The target is a methyltransferase domain-containing protein from a Candidatus Rokubacteria bacterium.

Target sequence: MIGGEIQSVYFPGGDWAPAQREYWARALAPARGLPRRPRVLLVGLGGGTQIHLLRRAIERARITVVEHDPLVIRIAQDWFGLAAQDGLEILCADAAAAVRRLRLGRHRFDFIMDDISYAAPPADAIGLARGLARLLAPRGTIVLNQHQRPAAQAVAEAVTDLLPSVRLERVGRSVENVLVVARRWAR

Starting binder sequence: MYTLFIYATPDGARVLALTDEPLASDADLRAEAAAILRQAHDRLGLPRTNGIVTLLDQDSGERRTIRIR

The predicted pose of the binder on its target:
């Protein structure tokens, strides 16, 4: 059985309605209610579908993306419309290393999307989740994508001491996604 | 090792897909490309037209282009 899966889409003609029903858009639903110029961190680039969806919803979003594979970055830029965009920064780095550098620089984000840890060993996924939680701005929201409920539960448990509001949300396609959605409350 | 598939429609829509397995024959590559196009049509409503699939071998950097009808 051939098992290739579509990872990303790009619609240069501007009709993104087909993507709005897919995982990429559903995972971004918790980003509703962000300020006009939010800082957004995406961990994992793919072909950049979520960047396009975010920019269509929040034109002035300031987006930082972490992607370790320079080939993936080149494909997104050359084929998926991500070259020369204002308010977009792509960091070619390992996710754990990027998180450490962002913490040292005292960067904070209004919205964080983790789309890589579902493929990592559990300890690495938990470590990344905790590092990302510490990068949240007051009232910030984080979404951590998992594929299996036990993994999502472990990640959720790992961040409950840092983030007071944590829930699981199922979003389904050919492959089930279980999202960990967590928020930092302002004082 | 992954093979990356970039499907492009005549109107410029793009799809990125990948496979976990090396595909050894032209028939396997064409079958995988056809499956990706079918998925793009069924999920995203992209037209079944003369699409172009570019295959990128992640390790070698080799490129191949397949026209699918």
């Amino acid at each position: 059985m051939i098992g290739g899966e579509i990872q990303s889409v790009y619609f240069p003609g501007g009709d993104w309605a087909p993507a709005q029903r897919e995982y990429w858009a559903r995972a971004l639903a918790p980003a509703r209610g962000l300020p006009r110029r939010p800082r957004v961190l995406l961990v994992g680039l793919g072909g950049g579908t979520q960047i396009h969806l975010l920019r269509r919803a929040i034109e002035r979003a300031r987006i930082t993306v972490v992607e370790h594979d320079p080939l993936v970055i080149r494909i997104a830029q050359d084929w998926f419309g991500l070259a020369a965009q204002d308010g977009l920064e792509i960091l070619c780095a390992d996710a754990a290393a990027a998180v450490r550098r962002l913490r040292l620089g005292r960067h904070r984000f209004d919205f964080i999307m983790d789309d890589i840890s579902y493929a990592a060993p559990p300890a690495d996924a938990i470590g990344l989740a905790r590092g990302l939680a510490r990068l949240l701005a007051p009232r910030g929201t984080i979404v951590l994508n998992q594929h299996q409920r036990p993994a999502a539960q472990a990640v959720a448990e790992a961040v409950t001491d840092l983030l007071p509001s944590v829930r699981l949300e199922r979003v389904g396609r050919s492959v089930e996604n279980v999202l960990v959605v967590a928020r930092r409350w302002a004082r | 090792m992954y093979t990356l598939f970039i499907y492009a429609t005549p109107d410029g829509a793009r799809v990125l897909a990948l496979t976990d397995e090396p595909l050894a024959s032209d028939a396997d590559l064409r079958a995988e490309a056809a499956a990706i196009l079918r998925q793009a049509h069924d999920r995203l409503g992209l037209p079944r037209t003369n699409g172009i699939v570019t295959l990128l071998d992640q390790d070698s950097g080799e490129r191949r282009t397949i026209r699918i009808r």

All structures and binding effects here are computed rather than measured, and they may be mistaken.

## Mutant 1: A13I+R14Y+L44I

The binder's Ala13 touches target Phe11, and its Leu44 meets target Val9, Pro18 and Glu22. Binder Arg14 lies against target Tyr10, Trp79 and Phe80, hydrogen-bonding to the backbones of Tyr10 and Trp79.

For A13I+R14Y+L44I, the model expects binding to fall sharply. Ile13 keeps Phe11, Tyr14 adds target Pro12 but loses the Trp79 hydrogen bond, and Ile44 loses Pro18. Either loss could matter.

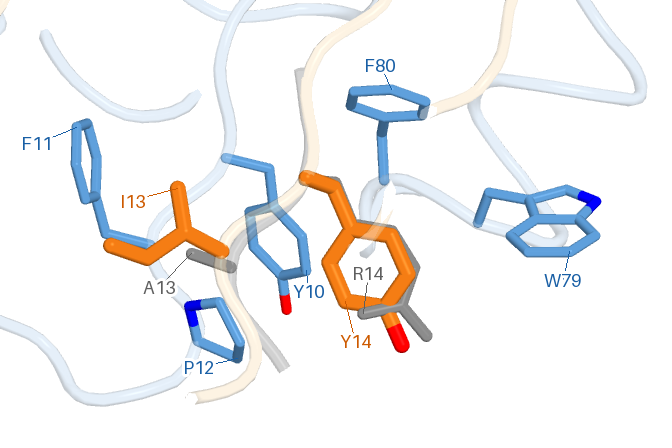
R14Y and A13I beside target Tyr10, Phe11, Pro12, Trp79 and Phe80, with old side chains gray, new ones orange and target residues blue. In every panel, a dashed line is a polar contact in that particular model; the text goes by what most predictions agree on, which may be fewer bonds.

## Mutant 2: I6V+A13V+Q39E

Binder Ile6 rests on target Ile75, Trp79 and Phe80, and Ala13 on Phe11. From the binder's helix, Gln39 hydrogen-bonds to the backbone of target Gly4 and Ile6.

Once these substitutions are made, the predicted interaction is undermined. Both valines keep their partners, but Glu39 loses the hydrogen bonds, possibly because a carboxylate cannot donate them as an amide can.

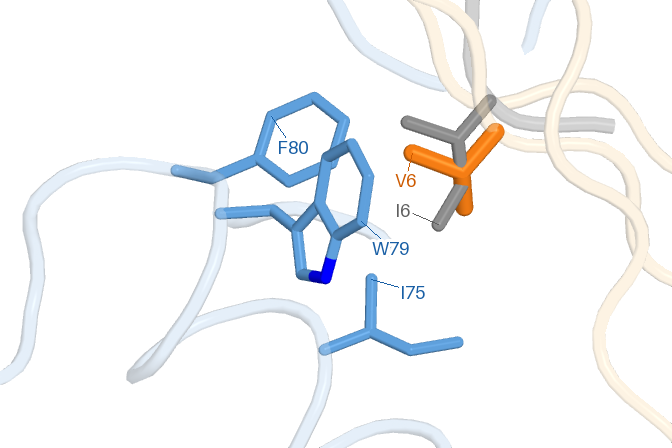
I6V beside target Ile75, Trp79 and Phe80.

## Mutant 3: L18F

Leu18, on the binder's second strand, touches target Gln7 and forms a backbone hydrogen bond with target Glu5.

The prediction for L18F is affinity-neutral, so the starting design stays. Phe18 keeps Gln7 without the Glu5 bond, suggesting that this bond is dispensable or that the ring compensates.

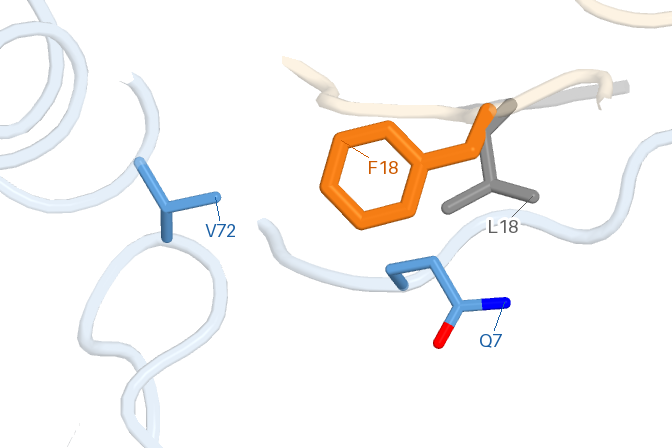
L18F with target Gln7 and Val72.

## Mutant 4: I6N+E32D+L46A

Binder Ile6 sits on the target's Ile75, Trp79 and Phe80 patch. Binder Glu32 touches target Ile2 and hydrogen-bonds to the Gly4 backbone, while binder Leu46 grazes Phe11.

The model expects binding to fall. Asn6 and Ala46 have no lasting contacts, and Asp32 only brushes target Gly3 and Gly4. Asparagine is probably too polar for the patch and aspartate too short for the bond, though their effects cannot be separated.

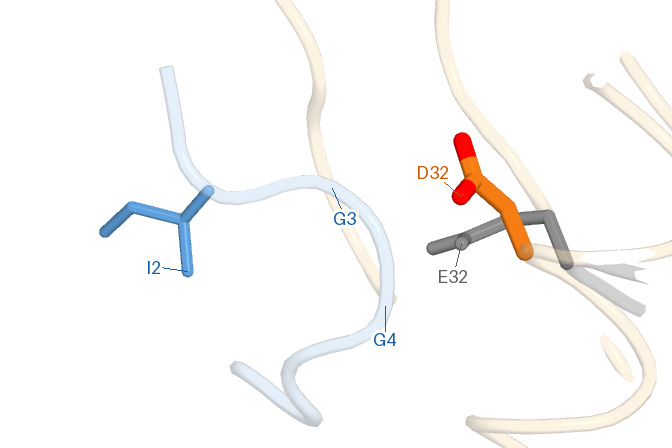
E32D near target Ile2, Gly3 and Gly4.

## Mutant 5: A24L+A34R+L44F

Binder Ala24 and Ala34 make no consistent target contact, while Leu44 meets target Val9, Pro18 and Glu22.

With these substitutions, the predicted interaction is preserved, and the starting design is kept. Leu24 and Arg34 stay out of contact, but Phe44 additionally reaches target Ile6, Phe11 and Trp24. Binder Leu18 loses its Glu5 bond, which, along with the other substitutions, might mask a benefit from the ring.

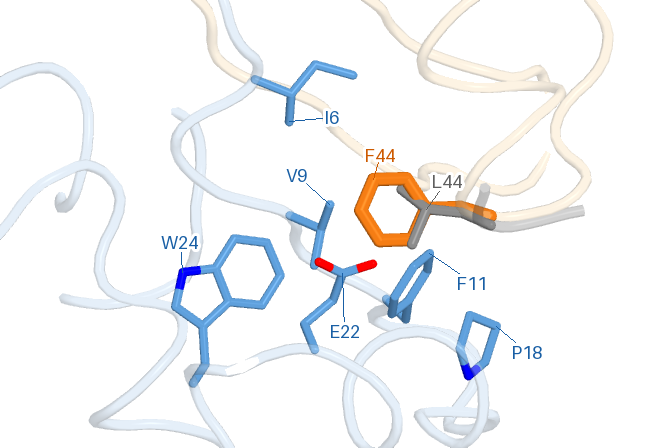
L44F among target Ile6, Val9, Phe11, Pro18, Glu22 and Trp24.

## Mutant 6: A40E

Ala40, in the binder's helix, lightly touches target Ile6.

A40E is predicted to be strongly affinity-reducing. The model cannot place this mutant reliably, so its contacts are unknown. A plausible reason is that a larger, charged side chain does not fit beside the nonpolar isoleucine.

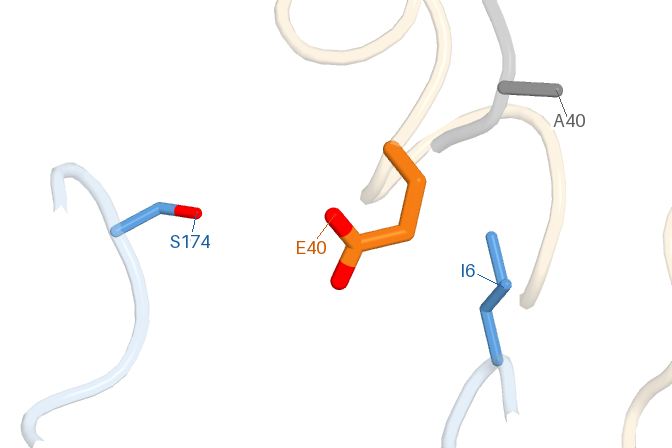
A40E with target Ile6 and Ser174.

## Mutant 7: L18F+D20N+E21G

Binder Leu18 contacts target Gln7 and Glu5. Binder Asp20 and Glu21, at the end of the same strand and in the following loop, have no regular partners on the target.

For L18F+D20N+E21G, the model expects binding to rise, and this becomes the best design so far. Phe18 again keeps only Gln7, while Asn20 and Gly21 stay out of contact, so the contacts do not explain the gain. Since L18F alone was neutral, removing the acidic side chains or loosening the loop may contribute.

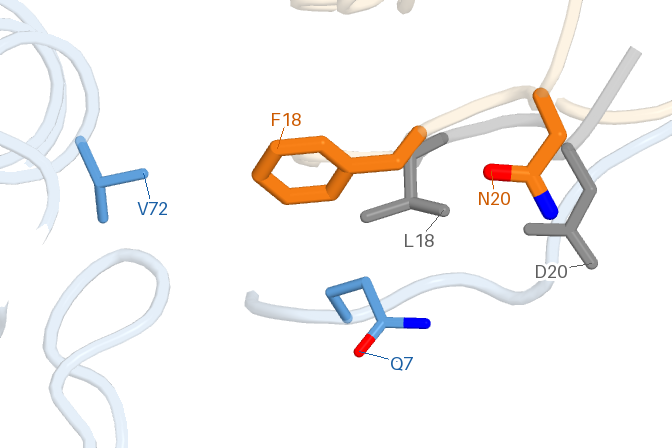
L18F and D20N with target Gln7 and Val72.

## Mutant 8: F18L+A35N+L46E

In the best design so far, Phe18 touches target Gln7, Ala35 has no stable contact, and Leu46 skims target Phe11.

Once these substitutions are made, the predicted interaction is severely undermined. Leu18 regains the Glu5 bond and Asn35 brushes target Gly3 and Gly4. However, Glu46 leaves Phe11, and binder Leu44 trades target Pro18 and Glu22 for Phe11. A charge at position 46 may unsettle this end of the helix.

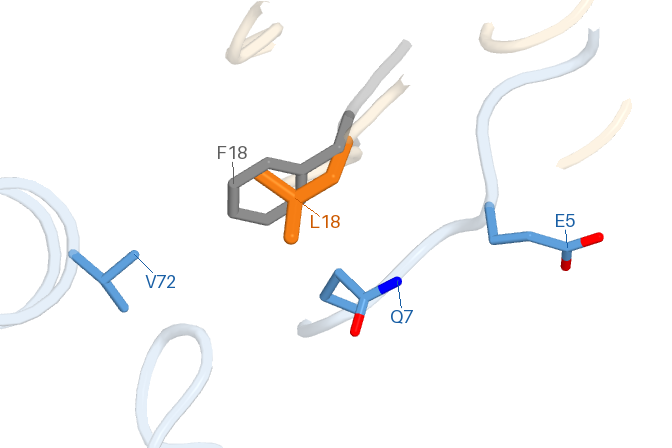
F18L with target Glu5, Gln7 and Val72.

## Mutant 9: L46Q

Leu46, in the loop after the binder's helix, makes only glancing contact with target Phe11.

The prediction for L46Q is affinity-reducing. Gln46 still grazes the ring, while binder Ile6 loses target Ile75. Together with the alanine and glutamate mutants, this suggests that position 46 prefers a sizeable nonpolar side chain.

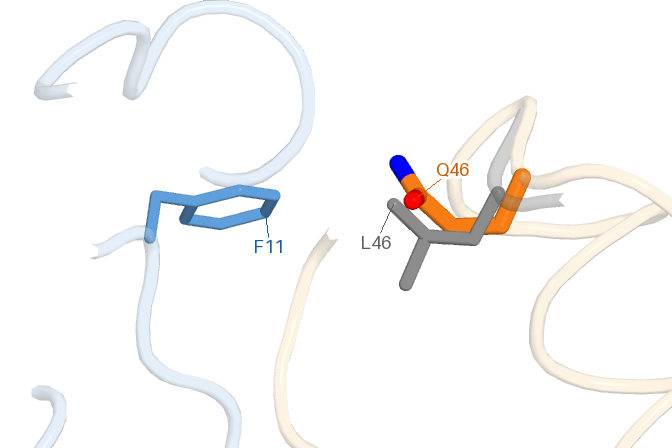
L46Q beside target Phe11.

## Mutant 10: A17S+F18E+T54M

Binder Ala17 brushes target Glu5, Ile6 and Gln7, Phe18 lies against Gln7, and Thr54 just reaches target Trp79.

The model expects binding to fall steeply. Ser17 hydrogen-bonds to the Glu5 backbone, Glu18 keeps Gln7, and Met54 settles against Trp79. Yet binder Ile6 loses target Ile75, Trp79 and Phe80, and that lost hydrophobic packing probably outweighs the additions.

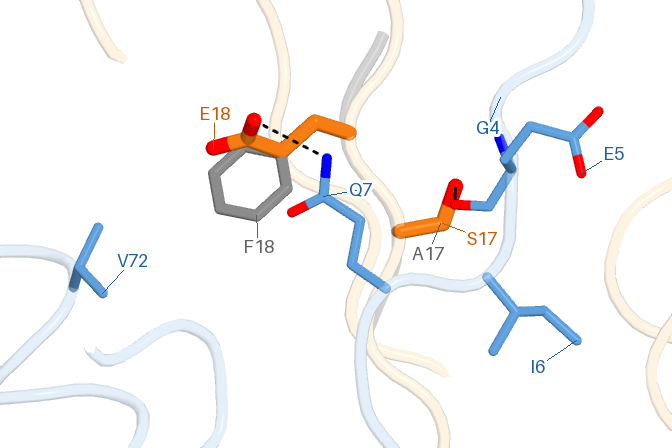
F18E and A17S with target Gly4, Glu5, Ile6, Gln7 and Val72.

## Mutant 11: I6M+R14L+R63I

Binder Ile6, Arg14 and Arg63 all approach target Trp79. Ile6 contacts it along with Ile75 and Phe80, Arg14 touches it and bonds to its backbone, and Arg63 merely grazes it.

With these substitutions, the predicted interaction is weakened. Ile63 now rests on Trp79, but Met6 retains only that residue, and Leu14 keeps its packing without the Trp79 hydrogen bond. As with Tyr14, nonpolar contact may be a poor replacement for arginine's bond.

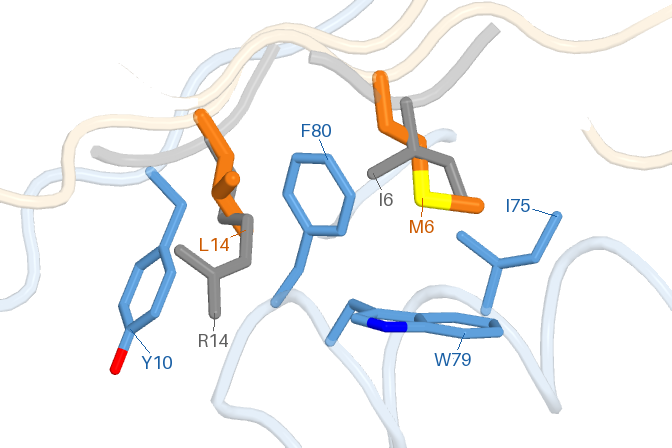
R14L and I6M with target Tyr10, Ile75, Trp79 and Phe80.

## Mutant 12: A13M

Ala13, on the binder's second strand, sits against target Phe11.

A13M is predicted to reduce affinity. Met13 touches the same ring and gains no partner, so the contacts give no clear cause. Isoleucine and valine here also appeared in mutants with weaker predicted binding, hinting that a small side chain fits best.

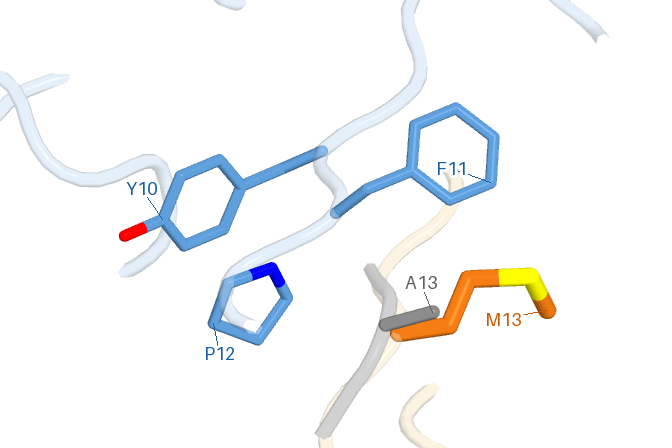
A13M near target Tyr10, Phe11 and Pro12.

## Mutant 13: L16R

Binder Leu16 pairs through its backbone with target Gln7 and Ser8, and it lies against Ser8 and Phe80.

For L16R, the model expects binding to fall. Arg16 keeps these contacts, adds a hydrogen bond to Ser8 and reaches target Gly46. The cost of partly burying a charge beside Phe80 may exceed those gains.

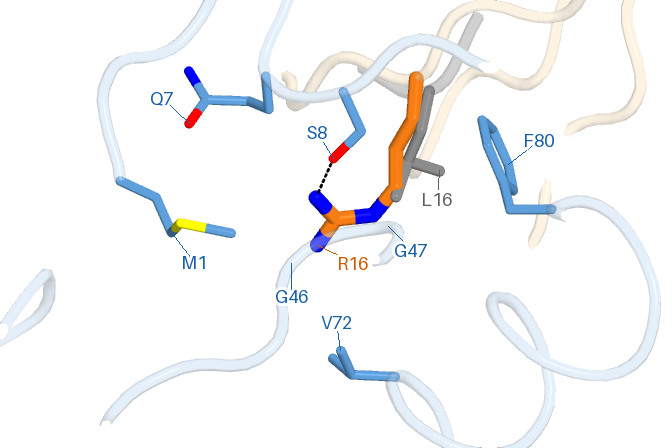
L16R with target Gln7, Ser8, Gly46 and Phe80.

## Mutant 14: A8E

Ala8, on the binder's first strand, has no persistent contact with the target.

Once A8E is made, the predicted interaction is strengthened, and Glu8 joins the best design so far. It only brushes target Trp79, which hardly explains the gain. An indirect effect, such as steadying nearby binder side chains, is possible.

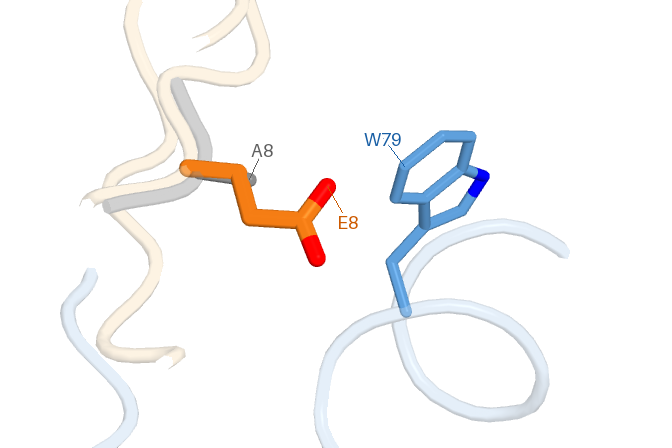
A8E beside target Trp79.

## Mutant 15: L4F+L44F+L56I

In the best design so far, Leu4 touches target Leu71, Leu56 touches target Ile75, and Leu44 meets target Pro18 and Glu22.

The prediction for L4F+L44F+L56I is affinity-enhancing, and all three are carried forward. Phe4 spans target Leu71, Val72 and Ile75, while Ile56 adds Leu71. Phe44 adds target Ile6, Val9, Phe11 and Trp24. Fuller coverage of both hydrophobic surfaces is the likely reason, but no single substitution can be credited, especially as L44F appeared earlier in a neutral mutant.

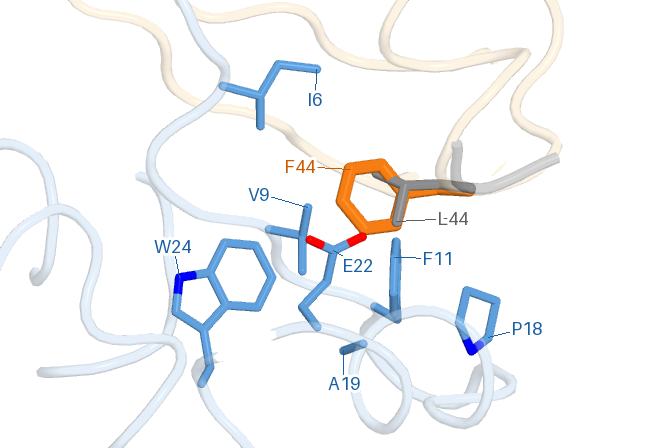
L44F with target Ile6, Val9, Phe11, Pro18, Glu22 and Trp24.

## What the target wants from a binder

The best design overall carries L4F+A8E+L18F+D20N+E21G+L44F+L56I. It has a confidently modelled interface and is predicted to bind far better than the starting design.

Final binder sequence: MYTFFIYETPDGARVLAFTNGPLASDADLRAEAAAILRQAHDRFGLPRTNGIVTLIDQDSGERRTIRIR

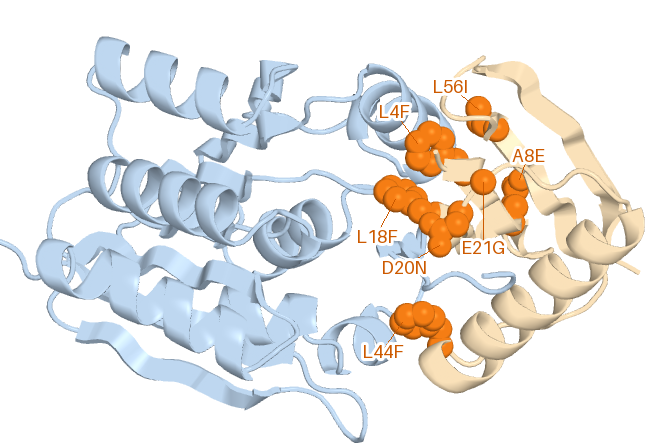
The final complex, with the target pale blue, the binder pale orange and side chains that differ from the start as orange spheres.

The predictions favor a binder strand that pairs, through the backbones of Arg14 and Leu16, with target Gln7, Ser8 and Tyr10. Nonpolar side chains flank it. Binder Phe4, Ile6, Leu16 and Ile56 cover the target's Leu71, Val72, Ile75, Trp79 and Phe80, while binder Phe44 and Leu46 cover the surface around target Val9, Phe11 and Trp24.

They also favor keeping the polar links: binder Arg14 to the target's Trp79 backbone, Glu32 and Gln39 to the backbone of its N-terminal loop, Arg43 to its Glu22, and Gln58 to its Asp69. Glu8 and the Phe18, Asn20 and Gly21 combination are favored for less clear reasons.

The predictions argue against bulk at binder position 13, a large acidic residue at 40, a positive charge at 16, and polar side chains at 46 and probably 6. Added contacts do not appear to pay when they bury a charge or cost existing hydrophobic packing.